A surface rich in leucine, isoleucine and proline offers a binder plenty of nonpolar area but few side chains to hydrogen bond with, so recognition must rely largely on shape. That is the problem posed by this site on a mosquito (Culicidae) MD-2-related lipid-recognition domain-containing protein, and the binder here is a nanobody. Every structure is a prediction, and each verdict on binding is computed from it rather than measured.

Target sequence: MYKFLLIAALVPAILAQTPVRQCPNGAGLPESVDINGCTTSPCPIQNGAPIQAVARGITSPVATNGMTSYIVIRLAGLQIPFPMPDGLEDACAVGTAPGTCPVSAGQTFDYTLDHEGQALALTGVTVQVEVGLRADDNSVIGCLLFDAQIVG

Starting nanobody: QVQLQESGGGLVQPGGSLRLSCAASGLIFSILAMGWFRQAPGKEREFVAMISWKEGYTDYADSVKGRFTISRDNGKNTVYLQMDSLKPEDTAVYYCAALYLLGETLYFDNVEVSWGQGTQVTVSS

Predicted structure:
């Protein structure tokens, strides 16, 4: 007679893995990405709502004292830069752990971007969103591209 | 700033074809892209197709790929949507949209959208 062993399965908190791909610039992809907890492609993004992007395991190919974050919205071959609020673009000051900068070549770190959002009244459109980090020499040291469908 | 006028809608049987046109006027030199959206009763407006104005790059919703073709005539400031192999699920009001630049520098907060008044497409057996 078999007794059922109740195995208390440790169900870890599910870390969302947003489907992302390498940017056209060829820069390194983070090991994992979580954008608003999204696990689908395209990722539904509420029009004008705040967005959090968490990128883990970014490995810089270069040494740099500073890092500048940027966003580009890609639609029908257009590449539309998304303005960054003052100070949010400084990834050494915002979105990384204290002491991340200066970054050594080969150093791995995490980055979080919290953006208030900006509406464009194109409900149902799927855009490609590029999020990247630029070193002082203007090289891109980490970049992700994901599809976002504007809802709502 | 940019005014849009759609035409070419109508009633068609499944498998049929229609061609929509949309003429732009006003601030036409600021146009970045033009496209089509549609709205069925009780649903949100959804993307159909878009074409960049200078380069002619196109994008399509997955539901219309291979059946719909967007094109433009820059000399007439007109965008077209050729709709082939039409299905009942394509029934909607089709809206022309134009993305255009308000300022001098291309940034997301300087891009605006104009909409046409819509043209009805009905696919019924």
């Amino acid at each position: 007679m078999y007794k059922f062993l109740l195995i208390a399965a440790l169900v870890p908190a599910i870390l969302a893995q947003t489907p992302v791909r390498q940017c056209p610039n060829g820069a390194g992809l983070p090991e994992s990405v979580d954008i608003n907890g999204c696990t689908t492609s395209p990722c539904p993004i509420q029009n004008g709502a705040p967005i959090q992007a968490v990128a883990r395991g970014i490995t810089s190919p270069v040494a740099t004292n500073g890092m500048t974050s940027y966003i580009v919205i890609r639609l029908a071959g257009l590449q539309i830069p998304f303005p960054m609020p003052d100070g949010l673009e400084d990834a050494c000051a915002v979105g990384t752990a204290p002491g991340t900068c200066p970054v050594s070549a080969g150093q791995t770190f995490d980055y979080t971007l919290d953006h208030e959002g900006q509406a464009l009244a194109l409900t149902g459109v799927t855009v490609q969103v590029e999020v990247g980090l630029r070193a002082d020499d203007n090289s891109v040291i980490g970049c992700l591209l994901f599809d976002a469908q504007i809802v709502g | 700033q940019v005014q849009l006028q759609e035409s070419g809608g109508g009633l068609v049987q499944p498998g049929g074809s229609l061609r929509l046109s949309c003429a732009a006027s006003g601030l036409i030199f600021s146009i970045l892209a033009m496209g089509w959206f549609r709205q069925a009763p009780g649903k949100e407006r959804e993307f159909v197709a878009m074409i960049s104005w200078k380069e002619g790059y196109t994008d399509y919703a997955d539901s219309v790929k291979g059946r719909f073709t967007i094109s433009r005539d820059n000399g007439k400031n007109t965008v077209y949507l050729q709709m082939d192999s039409l299905k009942p699920e394509d029934t909607a009001v089709y809206y022309c949209a134009a993305l255009y630049l308000l300022g001098e520098t291309l940034y997301f907060d300087n891009v605006e959208v104009s909409w046409g008044q819509g043209t009805q497409v009905t696919v019924s057996s």

Numbering runs sequentially along each chain and follows no antibody scheme. At the start, the binder's CDR3 lies against target I73, I80 to P83, L120 and L122, its CDR2 against L75 to L78, and its framework against V125. Substitutions are always in the binder, and each design is compared with the working design, the best so far.

Problem 1. Binder L32 in CDR1 grazes target L78, and L106 in CDR3 packs against I80. What does L32G/L106T do?

Solution. Predicted affinity is much lower. G32 still grazes L78, while T106 only brushes P81. Threonine may be too short and polar to cover I80, though the glycine could also loosen CDR1.

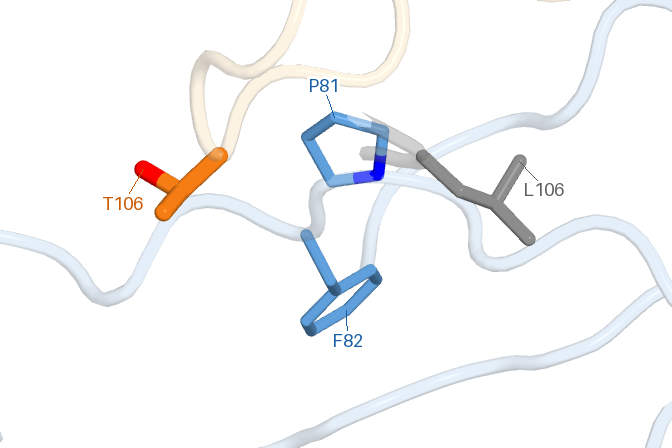
L106T near target P81 and F82, with the old binder laid onto the new pose; the old side chain is gray, the new one orange and target residues blue. In every panel, a dashed line is a polar contact in that particular model; some don't hold up in repeat predictions, and the text doesn't count them.

Problem 2. Binder S52 in CDR2 rests on target L78, and D109 in CDR3 on P83. How does S52E/D109S fare?

Solution. The pair is predicted to be very harmful, and no reliable pose emerges. A charged glutamate may suit the spot beside L78 poorly, but either substitution could be responsible.

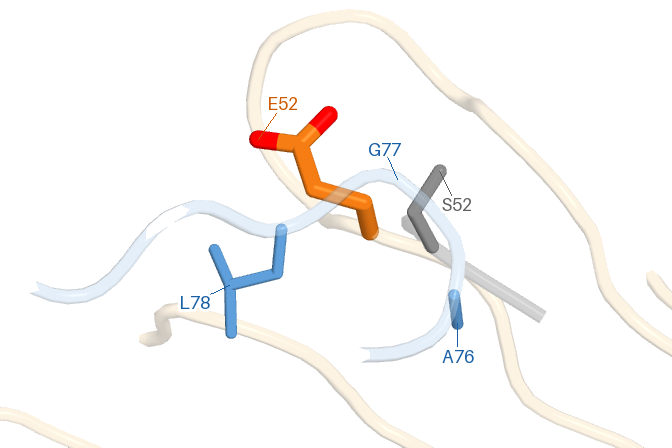
S52E with target A76, G77 and L78.

Problem 3. In CDR3, L106 covers target I80 and V113 covers L122. What follows from L106N/V113R?

Solution. Predicted affinity falls sharply. N106 barely reaches I80 and P81. R113 packs against A121 and hydrogen bonds to the T123 backbone, which apparently cannot repay the weakened nonpolar packing on I80 and L122.

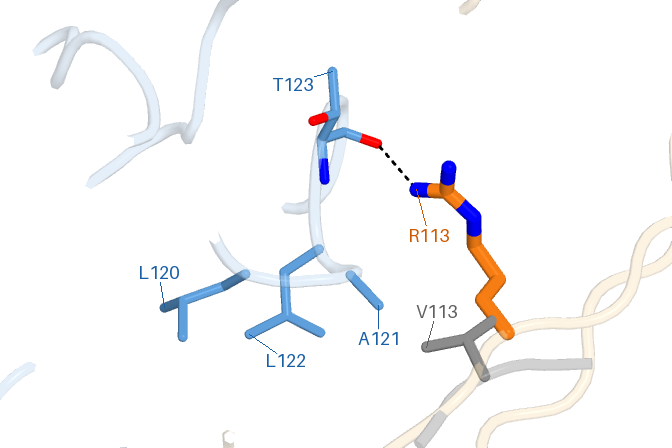
V113R with target L120, A121, L122 and T123.

Problem 4. Binder T105 has no steady contact, while its CDR3 neighbor Y107 lies on target P81. What is expected of T105Y/Y107D?

Solution. It is predicted to be strongly harmful. Neither new residue holds a contact, and binder S52, L106 and D109 lose their packing too. Replacing a ring on proline with a carboxylate probably unseats this part of the loop.

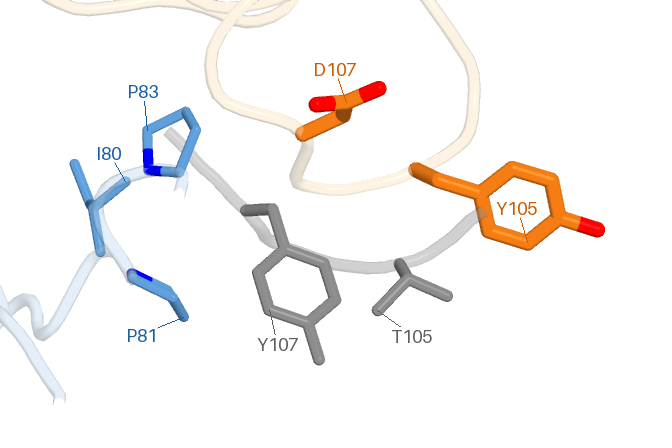
Y107D and T105Y with target I80, P81 and P83.

Problem 5. Binder D109 touches target P83, and V113 touches L122. What happens with the more hydrophobic pair D109L/V113Y?

Solution. Predicted affinity is far lower, and the model cannot place the binder with confidence. Tyrosine may be too bulky for the valine's position, though no contacts are available to confirm this.

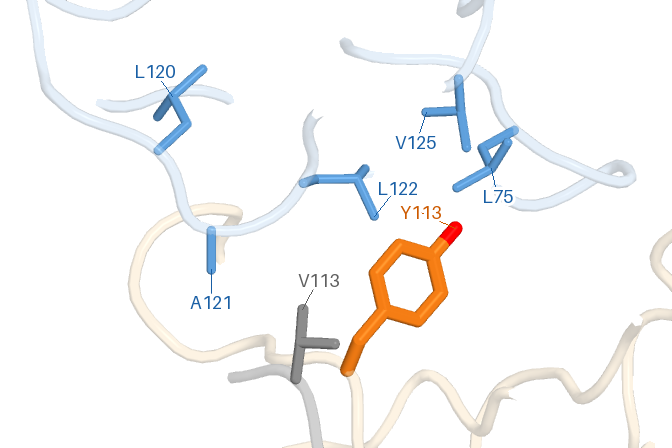
V113Y with target L75, L120, A121, L122 and V125.

Problem 6. Binder S52 meets target L78, L99 in CDR3 meets L122, and D109 meets P83. What is the effect of S52N/L99E/D109E?

Solution. Together they are predicted to be very harmful, leaving the pose uncertain. L99E is a plausible cause, since burying a charge against leucine is costly.

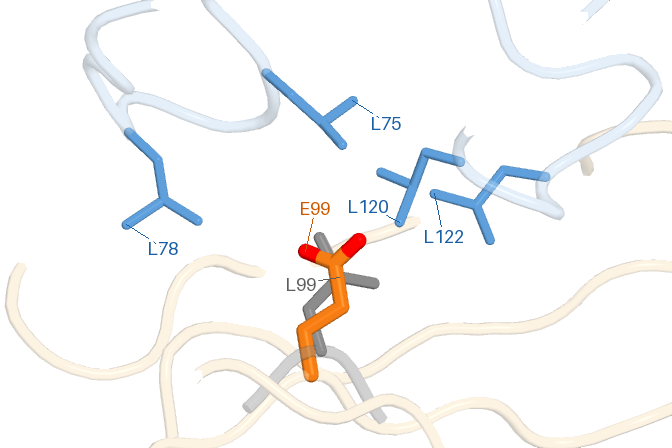
L99E with target L75, L78, L120 and L122, the variant laid onto the earlier design's pose.

Problem 7. In CDR2, M50 packs against target L75 and A76, and D59 against A76. How does M50L/D59I compare?

Solution. Its predicted affinity is much lower, with no dependable pose. Branched side chains may fit less easily than flexible methionine and polar aspartate, but their effects cannot be separated.

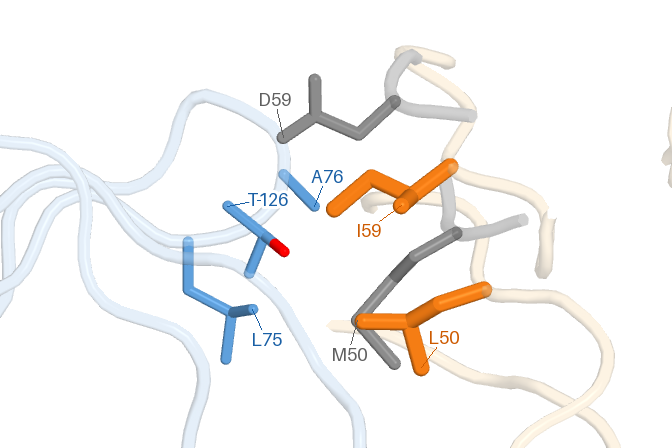
D59I and M50L with target L75, A76 and T126.

Problem 8. Y57 in CDR2 lies on target G77. F108 in CDR3 nestles among I73, I80, F82 and L120, with a backbone hydrogen bond to P81. What does Y57S/F108I do?

Solution. Predicted affinity is higher, and this becomes the working design. I108 keeps the same packing partners and backbone bond, while S57 only skims A76 and G77. Neither aromatic ring appears essential, although the contacts do not explain the gain.

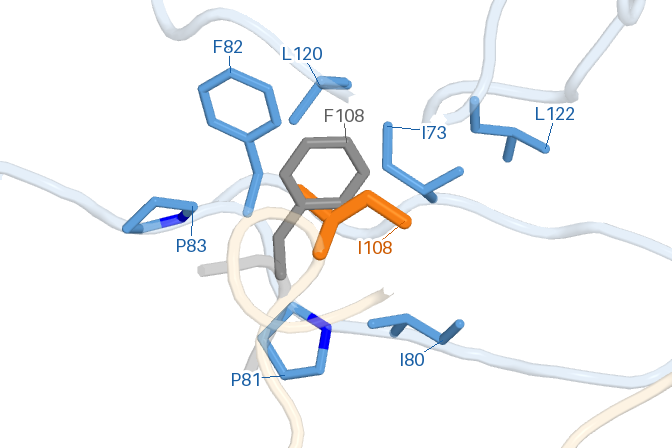
F108I with target I73, I80, P81, F82, P83, L120 and L122.

Problem 9. A33 in CDR1 grazes target L78, T105 has no steady partner, and D109 now packs against both P83 and Q118. What comes of A33T/T105S/D109E?

Solution. The set is predicted to be very harmful. T33 packs against L78, but binder S52 loses it; E109 keeps only P83, and S105 stays unengaged. The new CDR1 contact may come at the expense of CDR2.

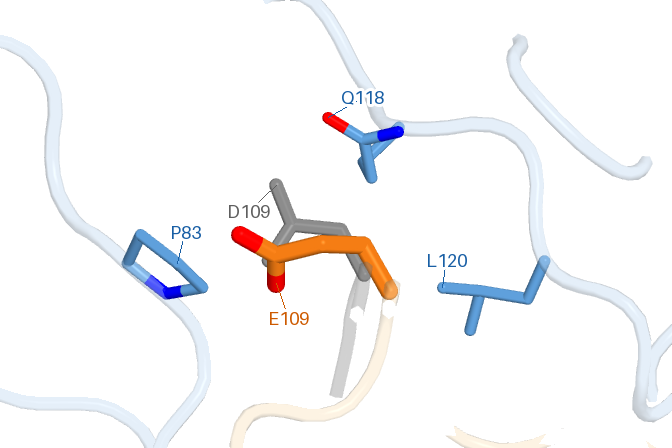
D109E with target P83, Q118 and L120.

Problem 10. Binder S52 sits on target L78, S57 skims A76 and G77, and D59 touches A76. How does S52V/S57Y/D59L fare?

Solution. Predicted affinity drops steeply, and no convincing pose is found. Tyrosine at 57 was compatible with the starting pose, so suspicion falls more on the nonpolar replacements at 52 and 59.

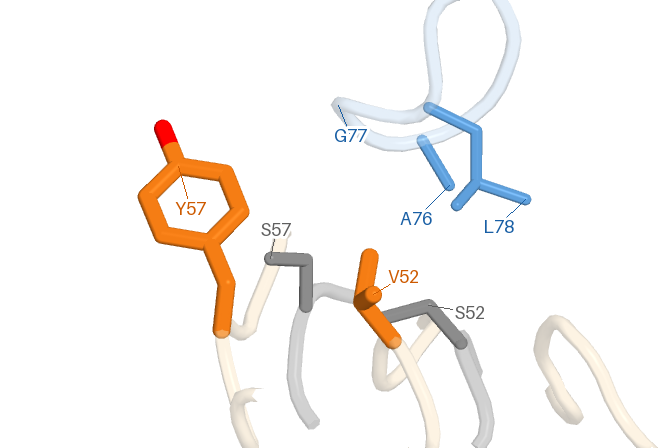
S52V and S57Y with target A76, G77 and L78.

Problem 11. Binder L32 grazes target L78, L106 covers I80, and V113 contacts A121 and L122. What about L32Y/L106Y/V113P?

Solution. Predicted affinity is far lower, and the binder's placement is unresolved. The tyrosines may crowd the interface, or proline, which lacks a backbone NH, may distort the end of CDR3.

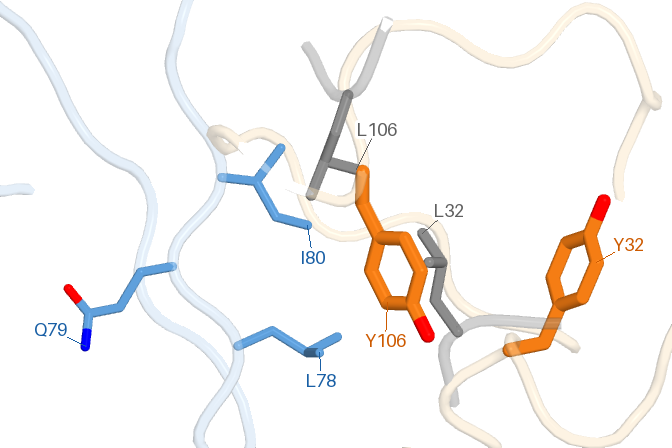
L106Y and L32Y with target L78, Q79 and I80, the variant laid onto the earlier design's pose.

Problem 12. A33 again grazes target L78, and D109 rests on P83 and Q118. What does A33T/D109E do with T105 left alone?

Solution. It too is predicted to be very harmful, so the loss in design 9 does not require T105S. Binder T33 and L32 pack against L78 and I108 gains L122, but S52 loses L78, Y107 loses P83 and E109 keeps only P83. The added packing seems to come with a less favorable seating.

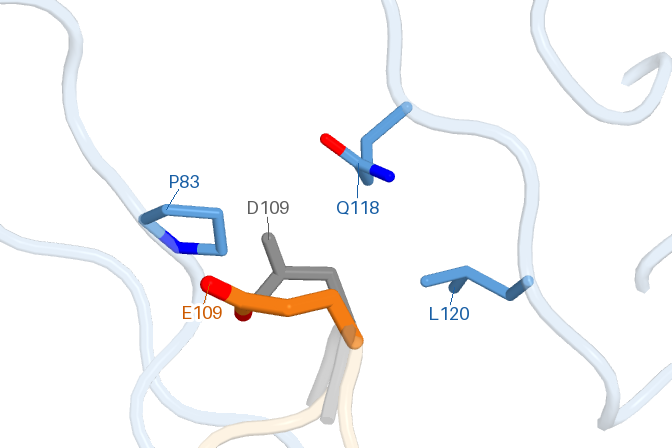
D109E beside target P83, Q118 and L120.

Problem 13. Binder Y107 lies across target P81 and P83, and A33 is at the edge of L78. What follows from A33T/Y107L?

Solution. Predicted affinity is much lower. T33 has no steady contact, and L107 leaves the prolines to brush I80. Binder L32 gains L78, I108 gains L122 and D109 trades packing on Q118 for a hydrogen bond, while S52 loses L78. Uncovering the prolines may be part of the cost.

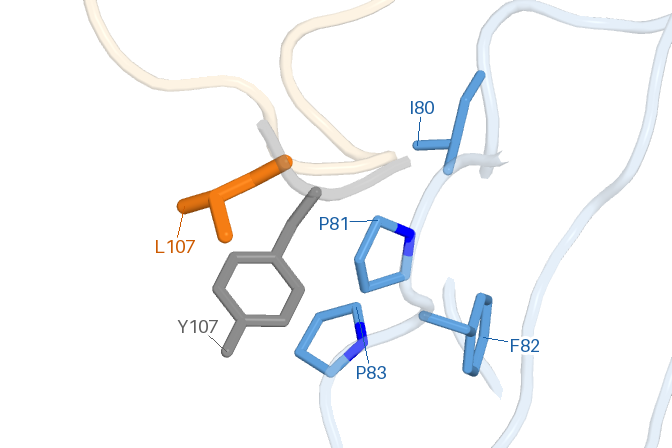
Y107L with target I80, P81, F82 and P83.

Problem 14. Binder L106 packs against target I80, and D109 against P83 and Q118. How does L106E/D109T compare?

Solution. A large fall in affinity is predicted. T109 adds F82, and binder L32 and L99 gain L78 and L75 respectively, but S52 loses L78 and E106 hardly touches I80 and P81. Once more, a polar residue at 106 seems a poor cover for I80.

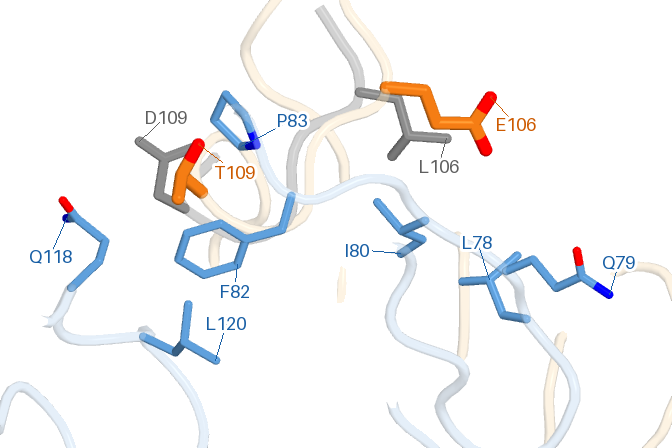
D109T and L106E with target L78, Q79, I80, F82, P83, Q118 and L120.

Problem 15. With S52 on target L78 and D109 on P83 and Q118, what is expected of S52N/D109F?

Solution. Predicted affinity is lower, though less drastically. N52 hydrogen bonds to the A76 backbone, and F109 spreads over F82, P83, Q118 and L120. Binder L32 gains L78 and I108 gains L122, but L99 moves from L122 to L75, M50 loses L75 and D59 loses A76. The local gains probably pull other contacts out of place.

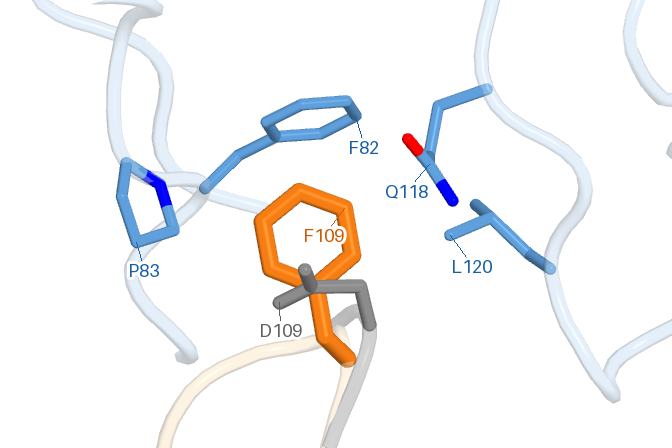
D109F with target F82, P83, Q118 and L120.

Problem 16. F29 in CDR1 has no steady contact, Y107 covers target P81 and P83, and D109 packs against P83 and Q118. What does F29S/Y107L/D109E do?

Solution. The combination is predicted to be helpful and becomes the working design. S29 remains unengaged, L107 holds both prolines, and E109 hydrogen bonds to Q118. Binder D59 gains a hydrogen bond to Q128, and in the framework R45 gains a backbone hydrogen bond to Q149 while F37 reaches T126. M50 loses L75 and V113 loses A121. Y107L and D109E both appeared in losing designs, so the gain may reflect a reseating that depends on their pairing or on F29S.

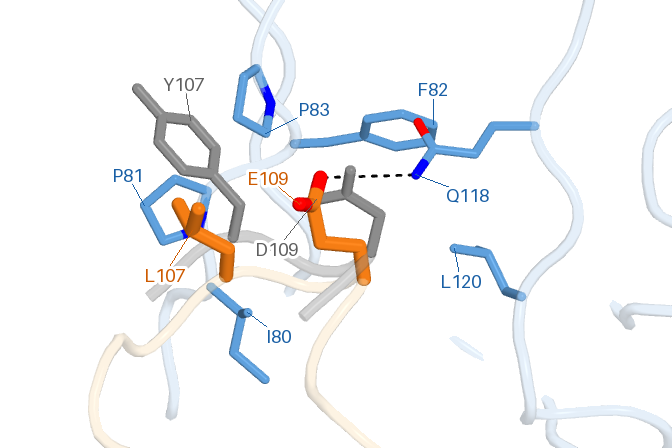
Y107L and D109E with target I80, P81, F82, P83, Q118 and L120.

Problem 17. A33 still only grazes target L78, and L102 in CDR3 has no steady partner. How does A33T/L102R fare?

Solution. Predicted affinity is higher, making this the working design. T33 packs against L75 and L78, binder M50 regains L75, and R102 makes no steady contact. Unlike in earlier A33T designs, S52 keeps L78, so threonine may now fill space without displacing its neighbor. A contribution from L102R cannot be excluded.

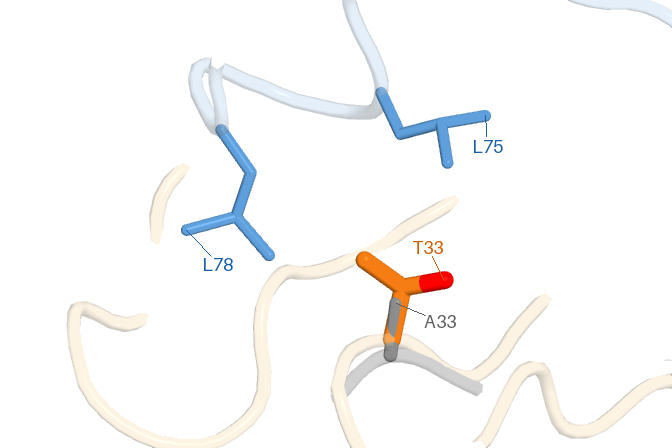
A33T with target L75 and L78.

Problem 18. Binder D59 hydrogen bonds to target Q128, L106 covers I80, and L107 spans P81 and P83. What comes of D59S/L106F/L107I?

Solution. It is predicted to be strongly harmful. S59 merely skims A76 and G77, and I107 keeps only P83, although F106 packs against I80 and P81. Binder F37 loses T126 and M50 loses L75. Giving up the Q128 bond and reshaping the CDR3 contacts may both contribute.

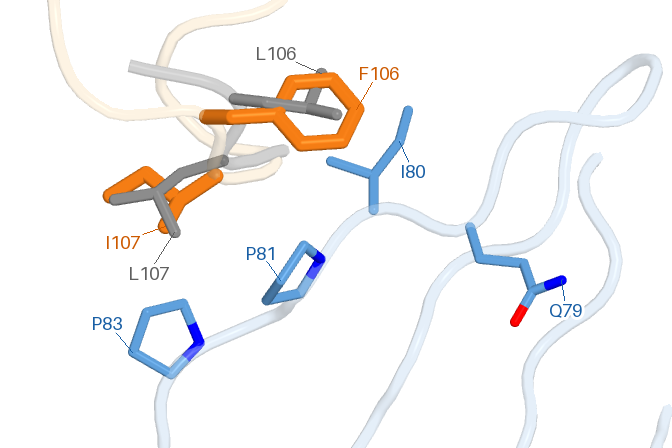
L106F and L107I with target Q79, I80, P81 and P83.

Design 17 is the best overall, with a confidently modelled interface and far higher predicted affinity than the start. It carries F29S/A33T/Y57S/L102R/Y107L/F108I/D109E.

Final nanobody: QVQLQESGGGLVQPGGSLRLSCAASGLISSILTMGWFRQAPGKEREFVAMISWKEGSTDYADSVKGRFTISRDNGKNTVYLQMDSLKPEDTAVYYCAALYLRGETLLIENVEVSWGQGTQVTVSS

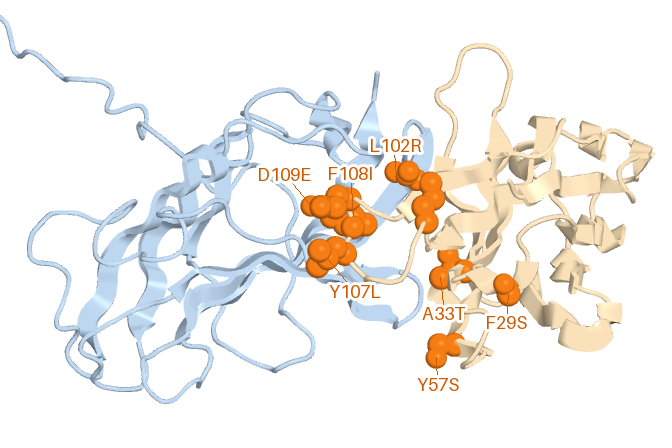
The final complex, with the target pale blue, the binder pale orange and side chains that differ from the start as orange spheres.

The predictions favor a core of medium-sized aliphatic side chains in CDR3. Binder I108 sits among target I73, I80, F82, L120 and L122, while L106 and V111 cover I80, L107 spans P81 and P83, and L99 and V113 meet L122 and V125. Backbone hydrogen bonds from 108 to P81 and from 113 to A121 help align the loop.

Around target L75 and L78, the favored arrangement is small T33 and S52 beside flexible M50. Framework F37, F47 and W115 cover the stretch from G124 to T126. Polar contacts go to the target's glutamines: acidic E109 to Q118, acidic D59 to Q128, and a backbone hydrogen bond from R45 to Q149.

The predictions argue against polar or aromatic replacements for L106, charge at 99 or 107, and replacing S52, D59 or V113, though each was tried only alongside other substitutions. They also caution against adding contacts that displace existing ones, and against judging a substitution in a single setting, since A33T, Y107L and D109E each appear in both losing and winning designs.